A nanobody against the pilus protein PilW

An arginine projects from a helix of PilW, the type IV pilus biogenesis and stability protein, and offers a binder both a positive charge to pair with and a long stem to lie against. It belongs to the largely helical site occupied by the nanobody studied here. All structures and effects are computed, by comparing predicted interfaces, and none is measured.

The target sequence is: MTRCPRSPGLTQAPAVAVLLGTLWLAGCASQAGPFNGGEENPGDAYTQLGIAYLERGNLQRAMSSLDRALQMAPDDAEALQAMAMVYQRQGESELADETFRRALDADTDFTRARNNYAAFLYDRGRIREACDQLEQATRDTQYANRAQLFANLGQCQRELGDLDAARASLTRAQAIDPRSARSYFTLAELEHAQGNHARARNQLEGFMRLAGTSPAALLLARDIARAEGDQAAAAFYTEQLDAANGAP

The starting nanobody is: DVQLVESGGGLVHPGGSLRLSCAASGRTSGINATGWFRQAPGKDREFVAAIERRDGVTYYADSVQGRFTISRDNDKNSVYLQMNSLKPEDTAVYYCAAYRSPLTAGYAESADYWGRGTQVTVSS

Predicted complex (target, then binder):
Amino acid sequence: MTRCPRSPGLTQAPAVAVLLGTLWLAGCASQAGPFNGGEENPGDAYTQLGIAYLERGNLQRAMSSLDRALQMAPDDAEALQAMAMVYQRQGESELADETFRRALDADTDFTRARNNYAAFLYDRGRIREACDQLEQATRDTQYANRAQLFANLGQCQRELGDLDAARASLTRAQAIDPRSARSYFTLAELEHAQGNHARARNQLEGFMRLAGTSPAALLLARDIARAEGDQAAAAFYTEQLDAANGAP
Amino acid sequence: DVQLVESGGGLVHPGGSLRLSCAASGRTSGINATGWFRQAPGKDREFVAAIERRDGVTYYADSVQGRFTISRDNDKNSVYLQMNSLKPEDTAVYYCAAYRSPLTAGYAESADYWGRGTQVTVSS
């Protein structure tokens, strides 16, 4: 994007920073000069090609490109993370697990890979390990979608039964991004289950404002209204459920 | 071993509406989130909307919030995208994506299955 030149203080990072292996610094030739992050060597190009194929669902070409990248740079964390996801989609769970760990060993601050590894662990029922990875990932204050990391952590902690931690994580997700719809829904469920029905209703109203009404939201809204003794609201949500589920 | 088939694309005028469908077949029991991405010519694929299987929790990109609604029919293994108030900027190929984990729903790199796409064109 746009900016240049900067005051000293110099973590203008990737560009260039990097750093020094790459830097050259900070490249303020023309402003938005071409930012070729992944194209300074042939291994980087193959990594980016493999990621592009992965994003399009072409696992065979993703794997072929990433194999070439890893032959050139066996410890490239980006290529390792992408290859781990290829293995995951092929059902090679042991290879995926090992390759995710190699990626995180190569770059312990690779938050996107840490979230992807947590999702892999969660999918395989290794919930405590997934939560541990998410706790580490949420410490990255510069991660662009940090609210999602906290929402994921809260969902993970709820799965463990750690409801106080789950509430804290989901509240943090909301503080970072008030449009995080999942945080509102999950908090509504948590508050309702703990008898905090007014809080549950407030959270669920926030969810419905962001994401509209779904059968799950209408069911929860009805249950909250019943628990609050609001028979008119409960009847209203029941009618909305009937329209959503069967009236077509 | 999961197939996703999109339908419902077409040509509409600005301000019009379309409803896209994504039908899933095969071993669908392991899918826990389904979503839509779109790709305009010369652009990267961008997230549009997703819905979680368990709770019906939905996510929307900022650019479509309030105009698009994602929904699910579990009996038909189908996910729908109702697109209202369409703009020329919404012109793209729309792809269905399915996820084993909702934790990464919204990231194209993390989708486990993809459909072939359906064209949506918004033009006068």

Numbering runs sequentially along each chain, without an antibody scheme. That arginine, target R182, forms a salt bridge with E52 in the binder's CDR2. In CDR3, binder L103 rests against target A119, Y122 and N152. Each variant is made from the running best, initially this starting design.

The L103I variant's predicted affinity for the target falls sharply. Besides packing, the leucine hydrogen-bonds through its backbone to target N152, whereas isoleucine yields no reliable model of the complex. Branching next to the backbone may suit this spot poorly. Leucine stays.

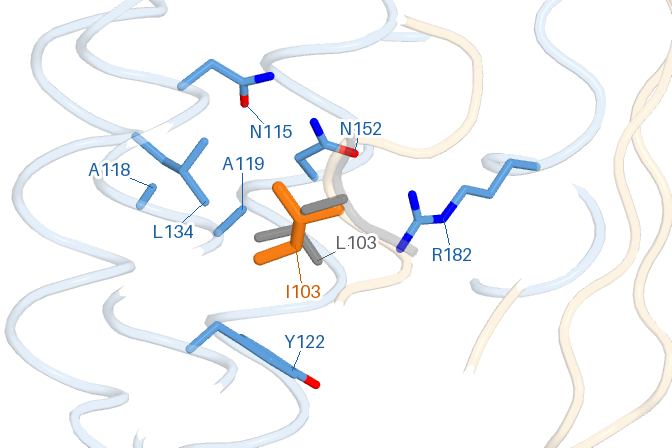
Binder L103I near target A119, Y122 and N152, with the old side chain gray, the new one orange and target residues blue. Throughout, dashed lines are the polar contacts of just the one model drawn; a bond that most other predictions lack is treated as absent in the text.

Next comes R54S in CDR2, and the result is predicted to be a much looser binder than the running best. The arginine lies near target R158, so serine might seem to relieve a repulsion, yet the variant cannot be placed with confidence. The starting contacts do not explain this, and R54 remains.

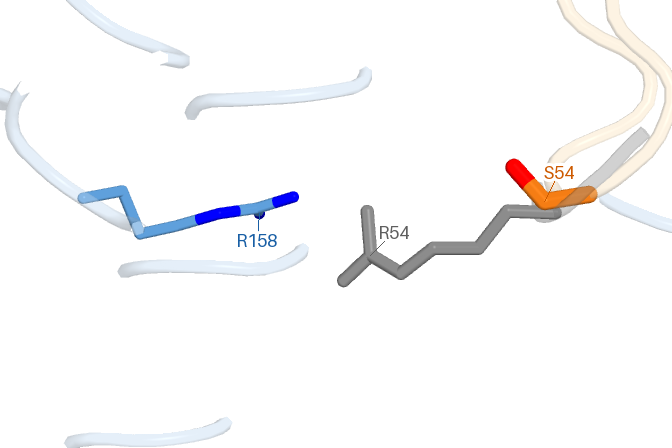
Binder R54S beside target R158.

Judged against the running best, the variant with P102V and L103W in CDR3 has a far firmer predicted hold. Valine, like proline, only grazes target Q155 and R182. Tryptophan keeps the leucine's contacts, extends its packing to target A118, L134 and C156, and adds hydrogen bonds to Q155 and, through its backbone, N115. The binder shifts, losing the contacts of its Y59 with R182 and the backbone bond of its A105 to Q148. The broad ring probably fills this mostly nonpolar pocket better, although the two substitutions are not separated. Both are carried forward.

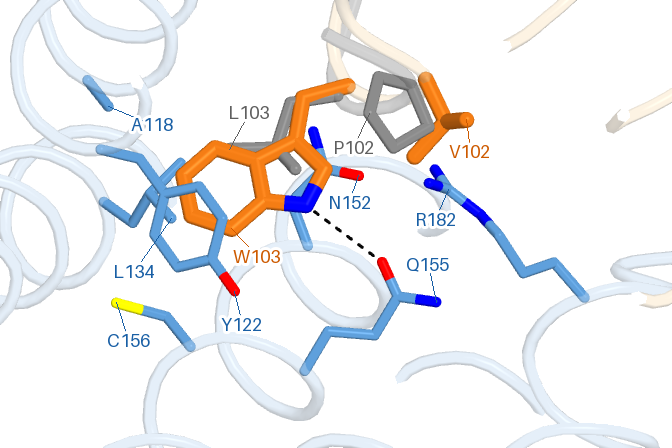
Binder L103W and P102V with target A118, Y122, L134, N152, Q155, C156 and R182.

S101V with A108M in CDR3, when compared with the running best, produces much weaker predicted binding. The serine only brushes target A119, and the alanine packs against target E55. With larger nonpolar side chains at both places, no dependable pose emerges. Neither can be blamed alone, and both are dropped.

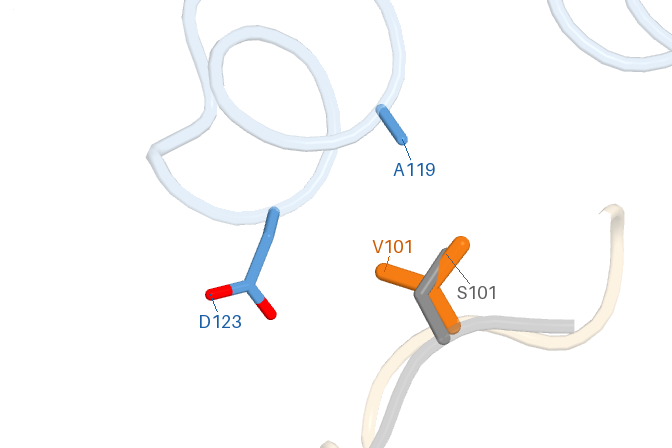
Binder S101V near target A119 and D123.

E109Y with D112L, also in CDR3, is expected to weaken the complex greatly. The glutamate packs against target L54 and forms a salt bridge with R112. Tyrosine spreads onto target E55, Q81 and M85 but offers R112 a hydrogen bond in place of a charge pair. Leucine makes a backbone bond to target R89, which the aspartate only skims. The binder moves, and its W103 and S110 lose hydrogen bonds to N152 and N116. Removing two acids beside target arginines plausibly costs more than the packing returns. Both acids stay.

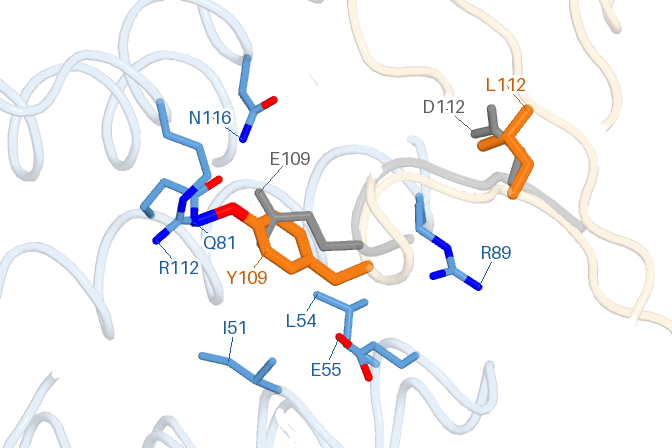
Binder E109Y and D112L with target L54, E55, Q81, R89 and R112.

The predicted affinity of the variant with E52D and T104F decreases steeply. Binder E52 pairs with target R182 and binder T104 lies against N116, but the variant has no trustworthy pose. Aspartate may be too short for the salt bridge, or phenylalanine too bulky for its place in CDR3. Neither is kept.

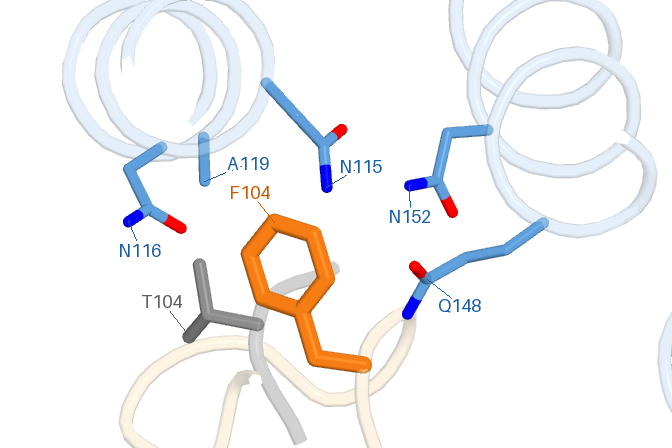
Binder T104F near target N115, N116, A119, Q148 and N152.

With A105I in CDR3, the nanobody is predicted to be a much tighter binder than the running best. The alanine makes only marginal contact with target Q148. With isoleucine, the pose adjusts and the backbone hydrogen bond to Q148 returns. Since the new bond comes from the main chain, the side chain may help by settling the loop. This variant becomes the running best.

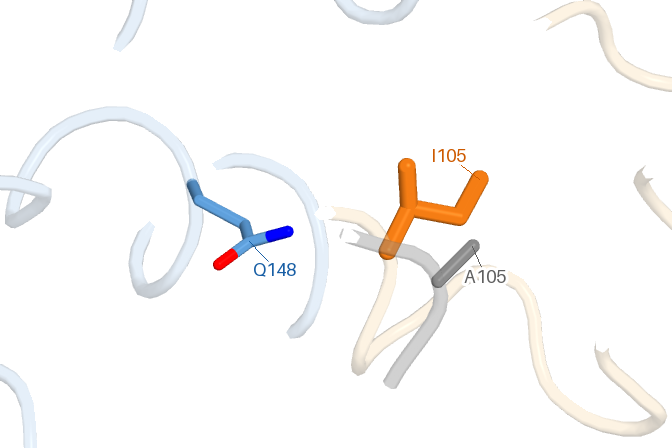
Binder A105I beside target Q148.

Against the running best, the V57I variant's modelled hold is neither firmer nor looser. This CDR2 valine already packs against target A181, R182 and F207, and isoleucine adds F185. The patch apparently accepts either branched side chain, so valine remains.

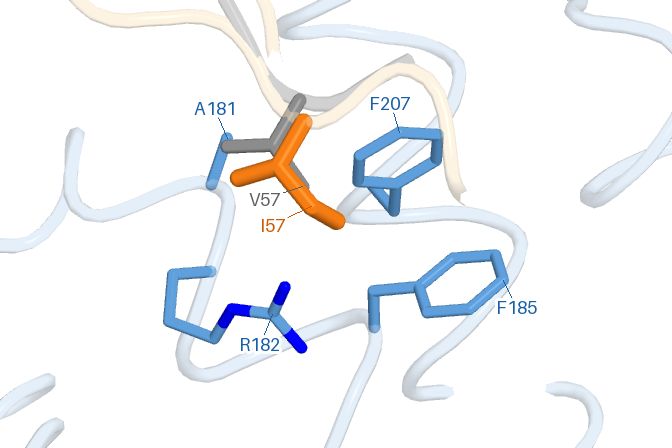
Binder V57I with target A181, R182, F185 and F207.

Y107H in CDR3 produces predicted binding about equal to that of the running best. Histidine, like tyrosine, lies against target R112 and hydrogen-bonds to Y143, while binder E109 loses its packing with L54. One polar ring seems to stand in for the other, and the substitution is not adopted.

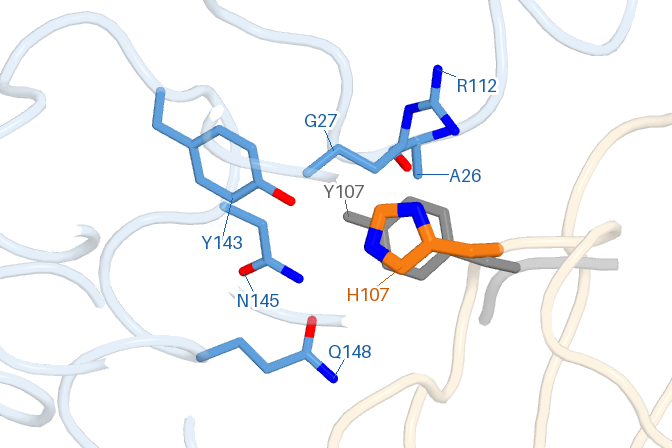
Binder Y107H near target R112, Y143 and Q148.

S101N with Y107D is expected to strengthen the complex. Where serine hardly reaches target A119, asparagine packs against A119 and D123 and hydrogen-bonds to the backbone of the first and to the second. Aspartate gives up the bond to target Y143 for a salt bridge with R112 and a hydrogen bond to N116, which binder E109 and S110 release. Binder T58, Q65 and W103 also gain contacts. Both substitutions appear to complement their polar surroundings, so the credit cannot be divided. The pair joins the running best.

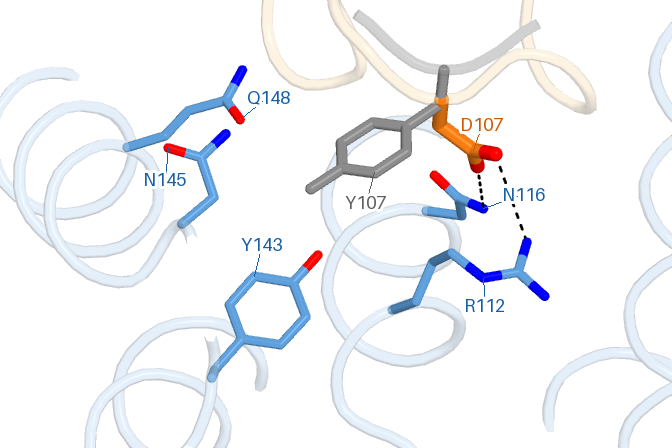
Binder Y107D with target R112, N116, Y143 and Q148.

The A111W variant's computed affinity drops markedly. This CDR3 alanine hydrogen-bonds through its backbone to target R89, whereas tryptophan loses the bond and scarcely meets R89. Farther off, binder V57 and T58 lose packing with A181 and A211. The ring may disturb the loop without finding a surface of its own. Alanine stays.

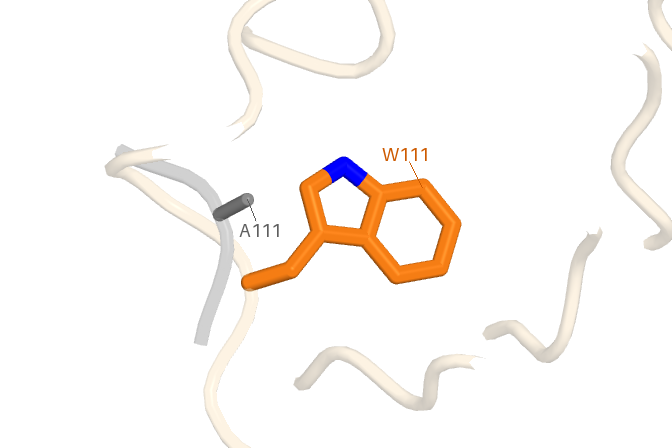
Binder A111W, with no target residue close enough to be drawn.

D55R in CDR2, combined with N101T, gives a predicted looser binder than the running best. The aspartate has a salt bridge with target R182 and a backbone bond to S214. Arginine loses both and pairs with target E189, but brings positive charge close to R182. Threonine keeps only the packing against A119. The pose shifts, and binder E52 also loses its bridge to R182. Either substitution could account for the decline, and both are discarded.

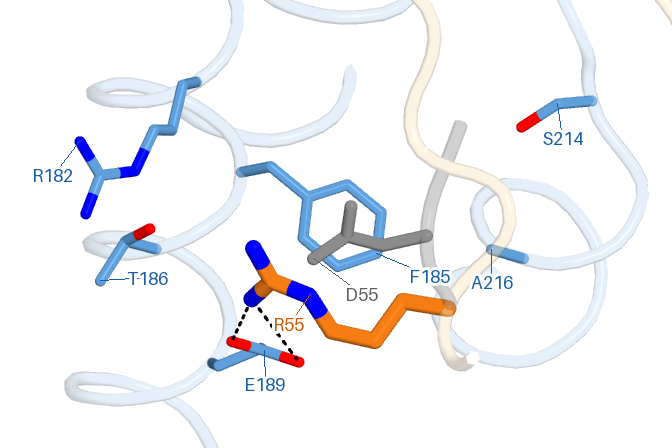
Binder D55R with target R182, F185, E189 and S214.

The A108L variant's predicted grip is about as firm as that of the running best. Leucine packs against target E55 just as alanine does, so there seems to be room for bulk but little use for it. Alanine is retained.

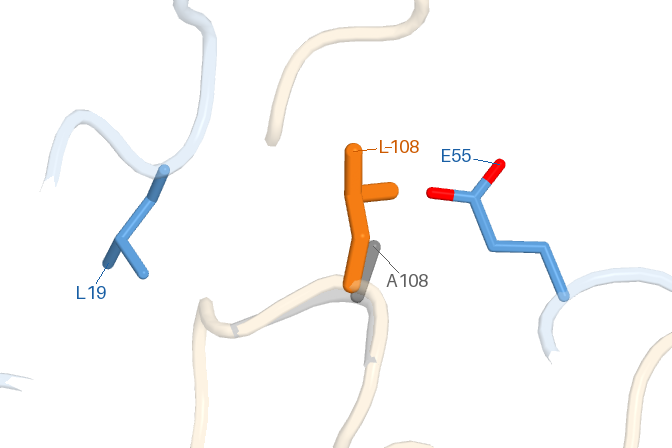
Binder A108L near target L19 and E55.

R54S together with I105H produces far looser predicted binding than the running best. In this background, binder R54 forms a salt bridge with target E189 despite lying near R158 and R182, and serine merely grazes S214 and A216. Histidine keeps the backbone bond to Q148 and adds another hydrogen bond to it, while binder T58 leaves A211. The earlier result with R54S alone casts suspicion on the serine, though histidine may contribute. Neither is carried forward.

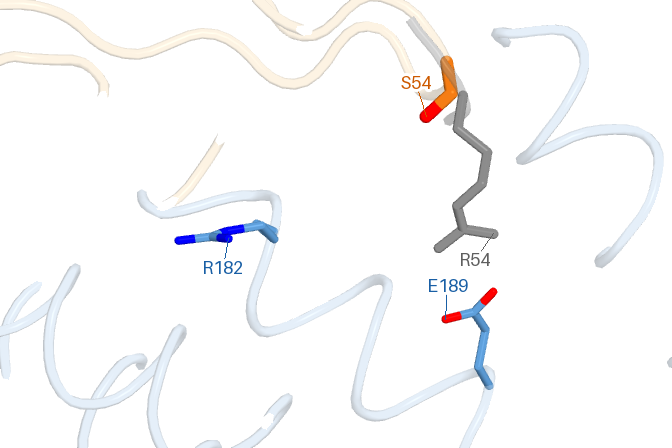
Binder R54S near target R182 and E189.

The best design overall carries S101N, P102V, L103W, A105I and Y107D. Its interface is modelled with confidence, and it is predicted to bind far more tightly than the starting nanobody.

Its sequence is: DVQLVESGGGLVHPGGSLRLSCAASGRTSGINATGWFRQAPGKDREFVAAIERRDGVTYYADSVQGRFTISRDNDKNSVYLQMNSLKPEDTAVYYCAAYRNVWTIGDAESADYWGRGTQVTVSS

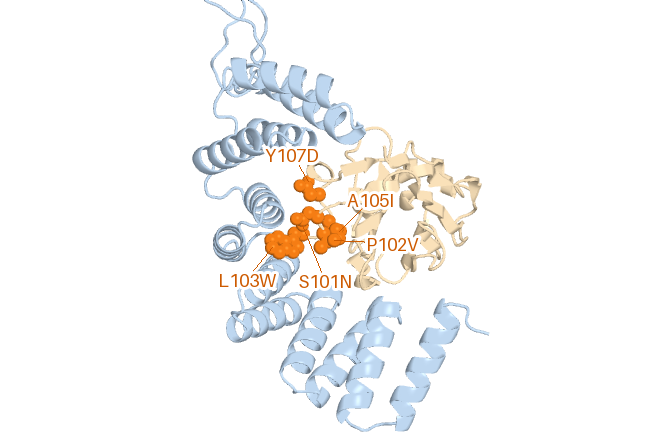
The whole final complex, with the target pale blue, the binder pale orange and side chains that differ from the start as orange spheres.

On this target, the predictions favor a large aromatic residue at binder position 103, alongside V102, filling the pocket of target A118, A119, Y122, L134 and C156. They favor isoleucine at 105, with its backbone bonded to Q148, and asparagine at 101 facing D123 together with acids at 107 and 109 facing R112. In CDR2, they favor keeping E52 and D55 against target R182, arginine at 54 near E189, and valine or isoleucine at 57. Extra bulk at 108 brings no predicted gain. They disfavor isoleucine at 103, tryptophan at 111, serine at 54, and combinations that remove the acids facing the target's arginines.